Side-chain swaps in a minibinder against a PepSY domain-containing protein

The target was a PepSY domain-containing protein from Acaryochloris marina, possibly a single domain of the full protein.

Target sequence: MSSPKTHCIDCNVEILQSTYDYNCGYCGKCYKREIRKDALKKANLNANKAIEIAEKHLYGEQVGKLDADHVYFDYNERDGGRWVVSVSFGWENTDPDRFFVIIDDESEEVDIPQVL

Starting 63-residue minibinder: VRFSPNTTIEIFLDRGGWVNLYLRIGSRVYRMRARSDDPEESLSPILRVARLLLRHYMERASR

Predicted starting complex, target first:
Amino acid sequence: MSSPKTHCIDCNVEILQSTYDYNCGYCGKCYKREIRKDALKKANLNANKAIEIAEKHLYGEQVGKLDADHVYFDYNERDGGRWVVSVSFGWENTDPDRFFVIIDDESEEVDIPQVL
Amino acid sequence: VRFSPNTTIEIFLDRGGWVNLYLRIGSRVYRMRARSDDPEESLSPILRVARLLLRHYMERASR
């Protein structure tokens, strides 16, 4: 028999009933968004402040363009919260083609991970 | 600077025509490469990234 299907309660995309049951009614994308929304309740900063901190840190070097649509908050109980700001190099033939600026939510300390 | 002075910067052109950056600051290693029809154009983004990373670590060391 075919696998039963239903729809995400938020975006209405067609999903398997098993996905629906595992994700509390959401598709995978919407479920991840809901988890991130809950984490944001614990944030000291916000996305705009994280962008401002990243811009200040990158000022004068012109190494890339801040991608404001790819700023998110990452949280876990052990390590707390951090903001991840994506920076595209804007040059067609680079490897990697982007890097990340990581901002600690509590201390506002900035790190640039070595995957750059 | 109050961190390890063991910093290495290498910029080189490889056989595939990529201008490479290798930057080691203590235990951290940053790698990037760029390619274009004009190798001098590829050097500019490499130097900008190197300056960013060096400034980042110098500022952290001064705190």
């Amino acid at each position: 028999m075919s696998s039963p299907k239903t729809h995400c309660i938020d975006c209405n995309v067609e999903i398997l009933q098993s996905t629906y049951d595992y994700n509390c009614g959401y598709c995978g994308k919407c479920y991840k968004r809901e988890i991130r929304k809950d984490a944001l309740k614990k944030a000291n900063l916000n996305a705009n402040k994280a962008i401002e901190i990243a811009e200040k840190h990158l000022y004068g070097e012109q190494v890339g363009k801040l991608d404001a649509d790819h700023v998110y908050f990452d949280y876990n109980e052990r390590d707390g919260g951090r903001w991840v700001v994506s920076v595209s190099f804007g040059w067609e033939n680079t490897d990697p083609d982007r890097f990340f600026v990581i901002i600690d939510d509590e201390s506002e300390e900035v790190d640039i991970p070595q995957v750059l | 600077v109050r961190f390890s002075p063991n910093t290495t910067i290498e910029i080189f052109l490889d056989r595939g025509g990529w201008v490479n950056l290798y930057l080691r600051i203590g235990s951290r290693v940053y790698r990037m490469r760029a390619r274009s029809d004009d190798p001098e154009e590829s050097l500019s983004p490499i130097l900008r990234v190197a300056r960013l990373l060096l400034r980042h670590y110098m500022e952290r060391a001064s705190r």

The site combined a hydrophobic surface (target L58, V63, F89, W91, F99 and I112) with acidic residues (E61, D95, E109 and D111). The binder met it mainly with its helix and third strand, whose backbone paired with target N93 and D95.

All structures and binding changes here are a computational model's predictions, not experimental observations. Each step made two swaps in the parent, the best design so far, and only an improvement was carried forward. Swapped residues are always the binder's.

1. R31E and R33K changed the third strand, where R31 grazed target P96 and L116, and R33 made a backbone hydrogen bond and a salt bridge with target D95. There was reason to expect binding neither stronger nor weaker. K33 kept the backbone bond and lay against D95 without the salt bridge, while E31 stayed peripheral, suggesting that this particular ion pair was dispensable.

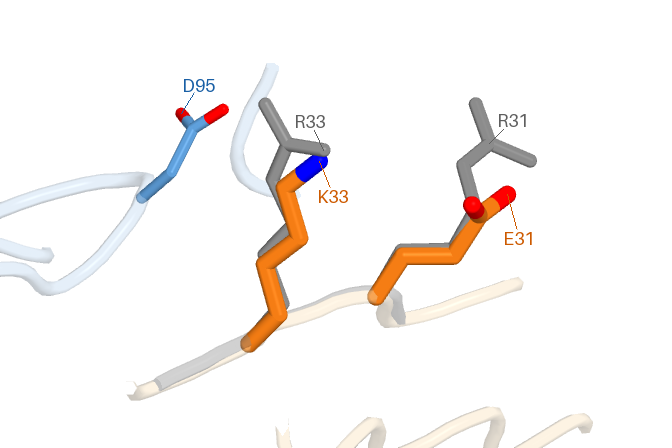
R33K and R31E beside target D95, with old side chains gray, new ones orange and target residues blue. Throughout, dashed lines are the polar contacts of just the one model drawn; the text follows the consensus of the predictions, so the two can differ.

2. R31A shortened that peripheral arginine, and P45F replaced a helix proline that had no lasting target contact. The pair was a predicted upgrade to binding and became the parent. F45 packed against target F89 and W91, while A31 still only brushed the surface. Covering those aromatic rings was the likeliest gain, though removing a helix proline or trimming R31 may also have helped.

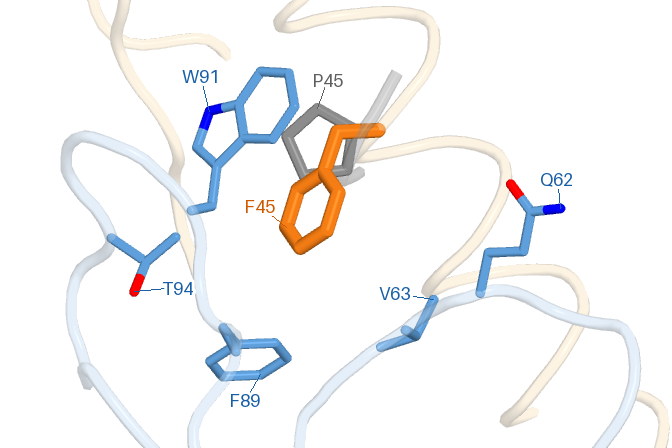
P45F with target Q62, V63, F89, W91 and T94.

3. S42F and R55H altered the helix. S42 skimmed target W91, while R55 formed a salt bridge with target E61 and hydrogen-bonded to the backbone of H57 and Y59. We would expect this variant to bind far more weakly than the parent. It could not be placed reliably on the target. Histidine lacks arginine's reach and dependable charge, and phenylalanine may have crowded W91, but both explanations are conjecture.

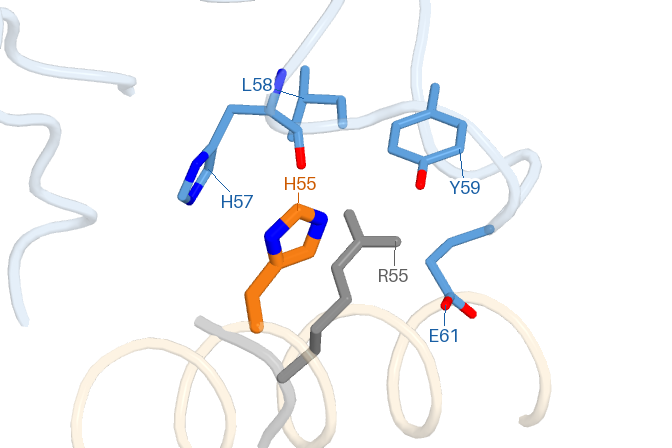
R55H laid onto the parent's pose, with target H57, L58, Y59 and E61.

4. S27G removed a loop side chain that grazed target Q114. H56N replaced a histidine that lay against target D111 and I112 and hydrogen-bonded to H57 and the I112 backbone. Predicted binding got better, and this variant became the parent. N56 kept those contacts and added a hydrogen bond to D111, while binder Y30 and M32 settled against target V115. The compact amide probably suited this polar spot, although G27, making no steady contact, may have eased the loop.

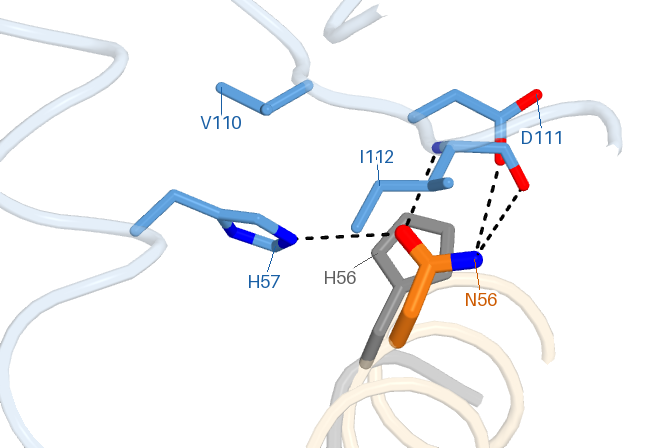
H56N with target H57, V110, D111 and I112.

5. R35H and E41I replaced R35, whose backbone hydrogen-bonded to target N93, and E41, which just reached target W91. There was reason to expect weaker binding. I41 packed on W91, but H35 kept only the backbone-to-backbone bond, and binder N56 lost its bond to target H57. The added hydrophobic contact apparently did not repay the polar losses.

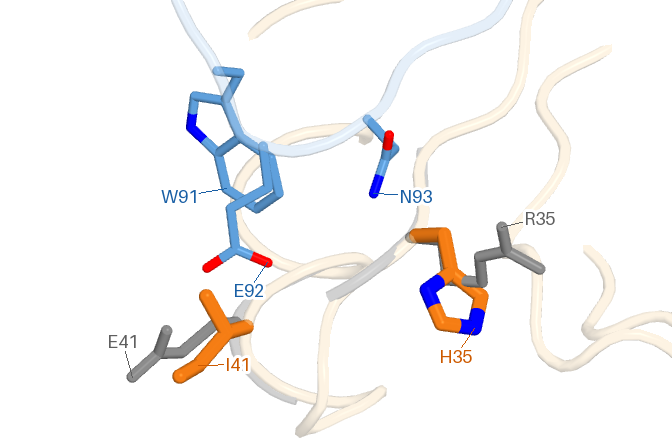
R35H and E41I with target W91, E92 and N93.

6. R33N changed the arginine paired with target D95. R63M changed the binder's last residue, which made a salt bridge with target E109 and bonded to the V110 backbone. This was a large predicted downgrade. N33 retained only its backbone bond, and M63 merely rested on E109. Losing both positive charges opposite acidic residues may explain it, since the earlier K33 had lost its salt bridge but kept its charge.

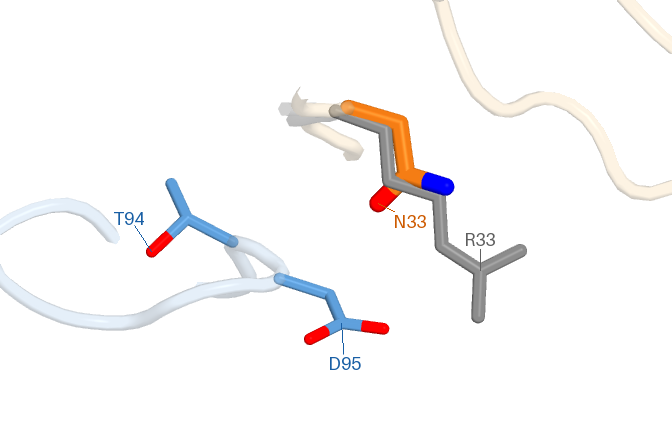
R33N with target T94 and D95.

7. V29S and S42I changed marginal residues, V29 brushing target V115 and L116, and S42 brushing W91. We would expect binding weaker than the parent's. S29 made a backbone bond to target Q114 and I42 packed on W91, but binder M32 left target V115 and N56 lost its bond to target H57. As in step 3, bulk at position 42 may have disturbed the fit; serine also favors strands less than valine does.

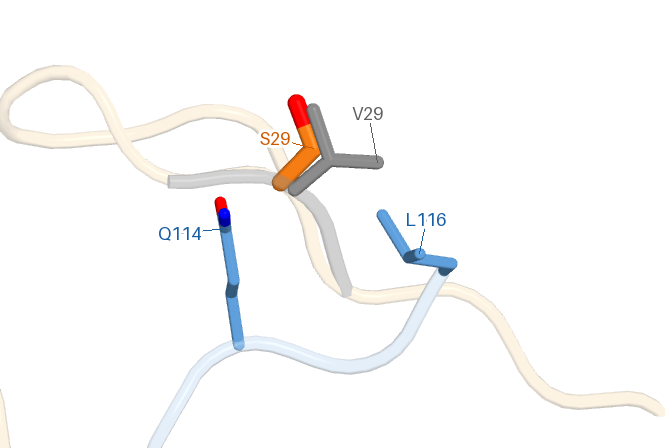
V29S with target Q114 and L116.

8. R28E and R63L replaced two arginines. R28 formed a salt bridge with target D111, bonded to the I112 backbone and lay on P113, while R63 held target E109 and V110. Modelled binding got worse. E28 put a negative charge near D111, binder N56 lost its bond to that aspartate, and L63 found no stable partner. Charge repulsion was a plausible cause.

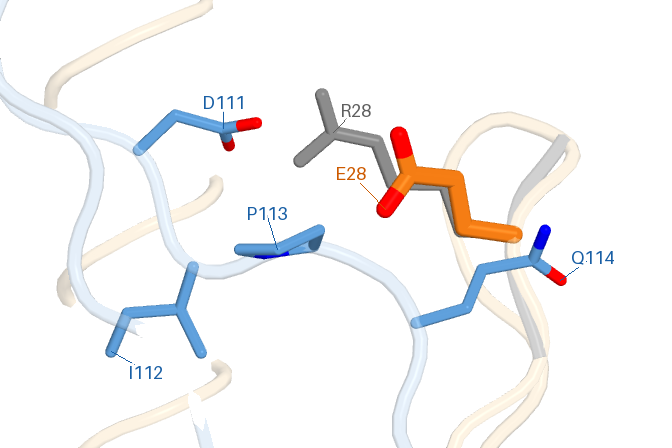
R28E with target D111, I112, P113 and Q114.

9. D37G and E41N removed acids that only grazed target E92 and W91, respectively. There was reason to expect weaker binding. Neither new residue held a contact, and binder N56 lost its bond to target H57. The contacts explained little here; the swaps may have loosened the binder's loop and the start of its helix.

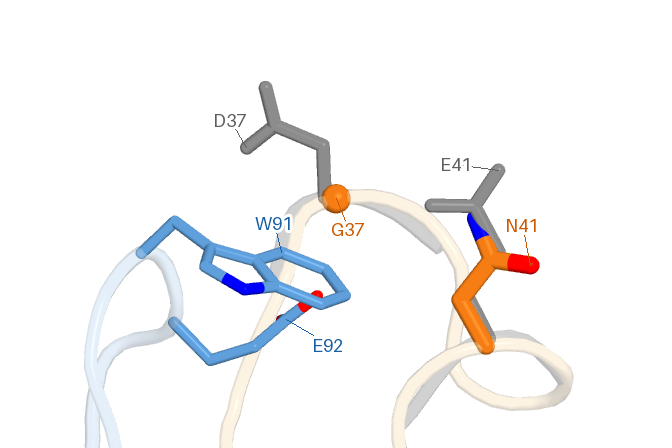
E41N and D37G with target W91 and E92.

10. A31R restored the original arginine where the alanine's backbone now paired with target V115, and R63Q replaced the partner of target E109 and V110. The pair was a predicted downgrade. R31 lost the backbone bond, binder Y30 and M32 came off V115, and Q63 touched E109 without a salt bridge. A small residue at 31 may have let the target's tail lie closer.

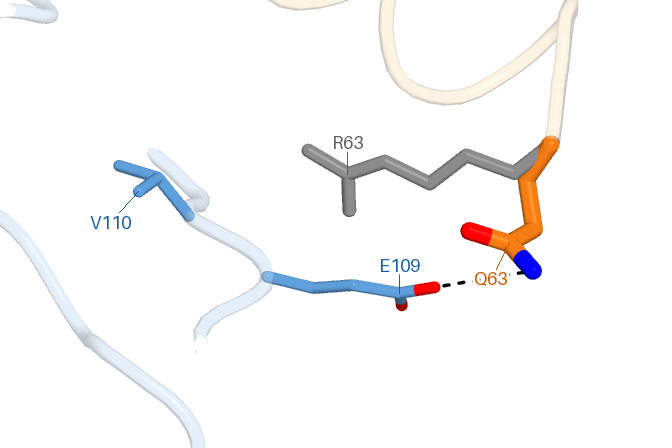
R63Q with target E109 and V110.

11. A34I enlarged an alanine resting on target W91, and N56S shortened the asparagine bonded to target H57, D111 and I112. We would expect weaker binding than the parent's. I34 also reached target T94, but binder M32 lost that contact, and S56 kept only the H57 hydrogen bond. Serine was probably too short to span the site, and isoleucine may have displaced M32.

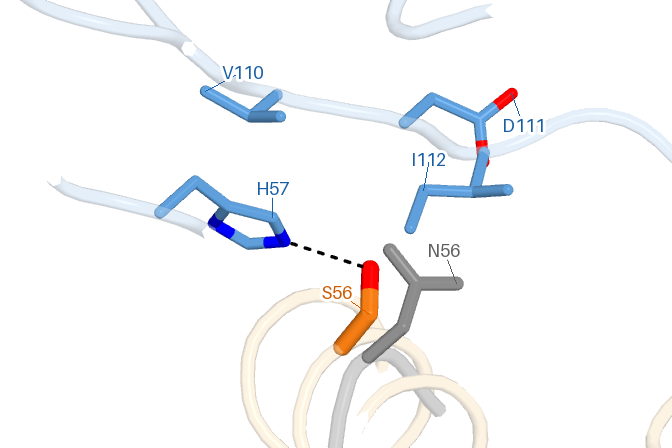
N56S with target H57, V110, D111 and I112.

12. R35D and F45Y changed the residues facing target N93 and the F89/W91 pair, respectively. Computed binding got worse. Yet D35 still bonded to N93, and Y45 kept the aromatic packing while reaching target V63 and bonding to the F89 backbone. These contacts did not explain the decline; an extra acid near an acidic target, or the cost of burying a hydroxyl, might.

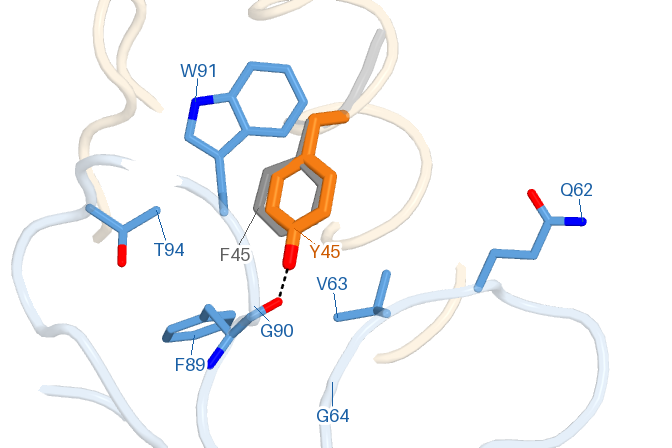
F45Y with target Q62, V63, G64, F89, G90, W91 and T94.

13. R35Q and F45M revisited the same partners of target N93, F89 and W91. There was reason to expect weaker binding. Q35 bonded to N93, and M45 touched both rings as well as target T94. A flexible methionine perhaps matched the rings less well than phenylalanine, and position 35 had again lost its positive charge.

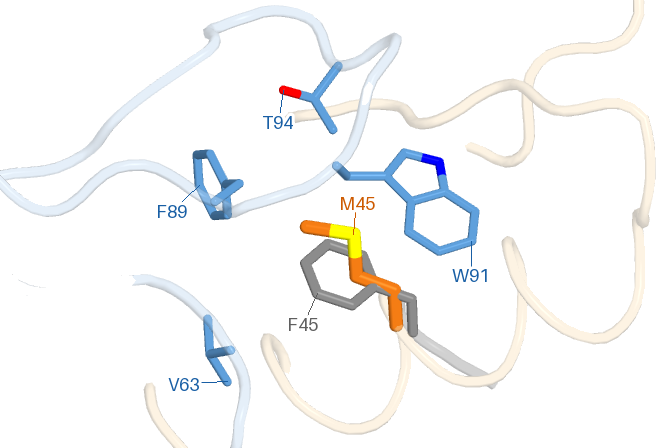
F45M with target V63, F89, W91 and T94.

14. L53F enlarged a leucine packed on target I112, and R63F replaced the arginine holding target E109 and V110. The pair was neutral for predicted binding. F53 extended to target F89 and V115, while F63 scarcely met E109. Either the extra packing offset the lost salt bridge, or that bridge mattered less than steps 6, 8 and 10 suggested.

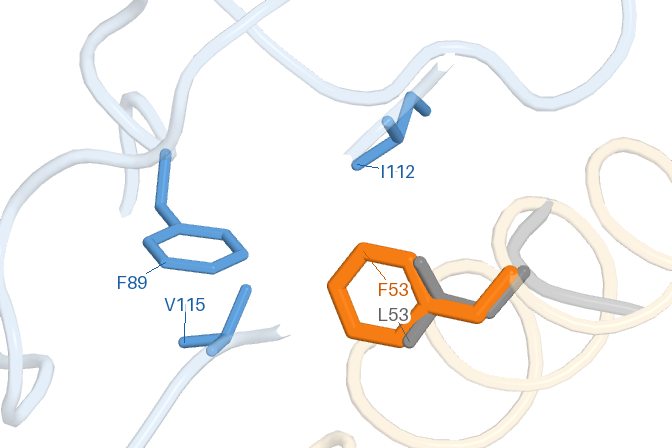
L53F with target F89, I112 and V115.

15. R35K changed the residue paired with target N93, and A61V changed a binder helix residue with no regular target contact. We would expect binding on par with the parent's. K35 kept only the backbone-to-backbone bond, and V61 stayed clear of the target. H35 had made the same contact in step 5, so positive charge may have mattered more here than the additional hydrogen bond.

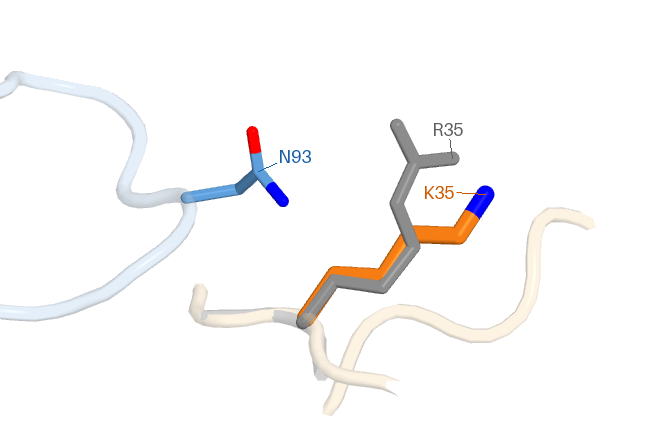
R35K with target N93.

16. E41W and F45H changed the glutamate grazing target W91 and the phenylalanine covering F89 and W91. Predicted binding got worse. Both new rings packed on W91, but H45 did not engage F89. A smaller, more polar ring probably covered this hydrophobic patch less well.

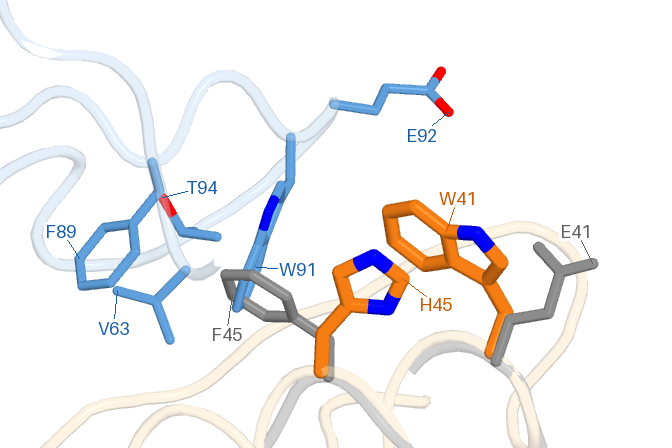
F45H and E41W with target V63, F89, W91, E92 and T94.

17. A34L and E41Q altered two neighbors of target W91, the alanine packed against it and the glutamate barely in reach. There was reason to expect weaker binding. L34 added contact with target T94 and Q41 stayed marginal, while binder W18, R28 and Y30 each shed some packing. As with isoleucine, bulk at 34 may have shifted the sheet, though losing E41 could also have contributed.

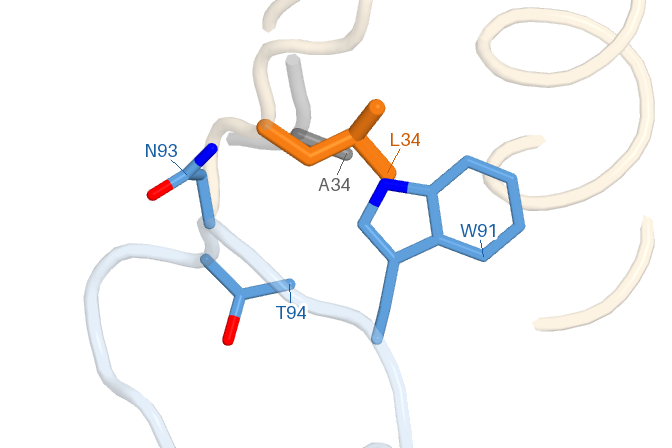
A34L with target W91, N93 and T94.

18. D37E lengthened a loop residue skimming target E92, and V49D replaced a valine packed on target V63 and F89. This was a large predicted downgrade, and no trustworthy bound arrangement emerged. Burying a carboxylate against hydrophobic side chains is costly, which made V49D the likelier cause, though it was not tested alone.

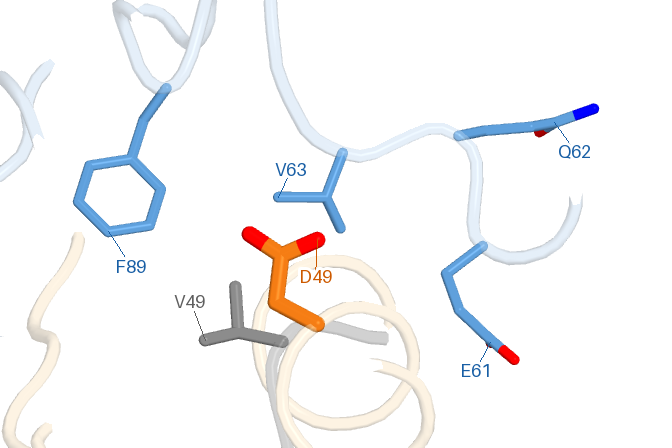
V49D laid onto the parent's pose, with target E61, Q62, V63 and F89.

19. A31I and S36D replaced the alanine paired with the backbone of target V115 and a loop serine resting on target E92. We would expect binding weaker than the parent's. I31 lost the backbone bond, as R31 had, and D36 lay against target W91 instead of E92. Bulk at 31 may have hindered the pairing, and the new acid may have been repelled by E92.

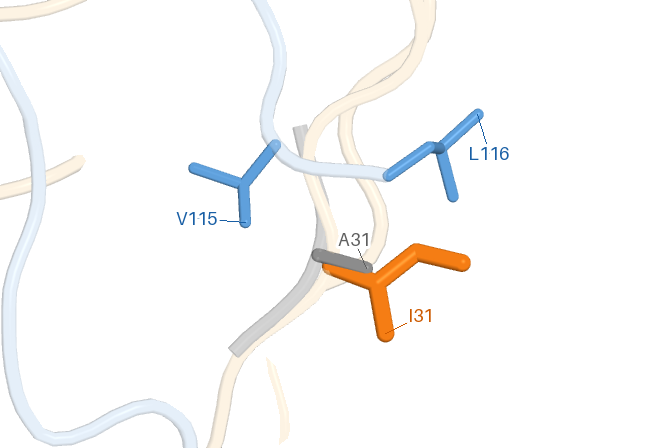
A31I with target V115 and L116.

The best design was the step 4 variant, carrying S27G, R31A, P45F and H56N. Its interface was modelled with confidence, and it was predicted to bind far better than the start.

Final sequence: VRFSPNTTIEIFLDRGGWVNLYLRIGGRVYAMRARSDDPEESLSFILRVARLLLRNYMERASR

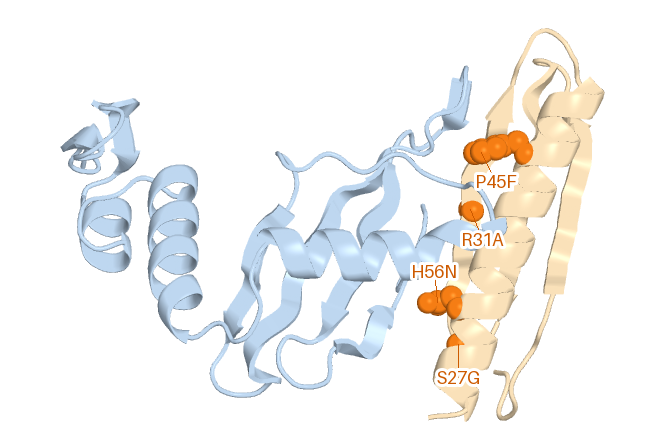
The final complex, with the target pale blue, the binder pale orange and side chains that differ from the start as orange spheres.

Because swaps came in pairs, single-position preferences remain inferences. The predictions favored a hydrophobic center, with binder F45 on target F89 and W91, and binder M32, V49, L52 and L53 covering the surface from L58 and V63 to I112. They also favored backbone pairing from binder positions 31, 33 and 35 to target V115, D95 and N93, with alanines at 31 and 34 and an asparagine at 56 linking target H57, D111 and I112.

Around that center, they favored positive charge: binder R28 and R60 toward target D111, R51 and R55 toward target E61, and arginine or lysine at 33 and 35. The case for binder R63, opposite target E109, was less firm. They disfavored acids at binder 28 and 49, bulk at 34 and 42, and every tested replacement of E41 or F45. Extra contact with target W91 was not in itself enough to improve predicted binding.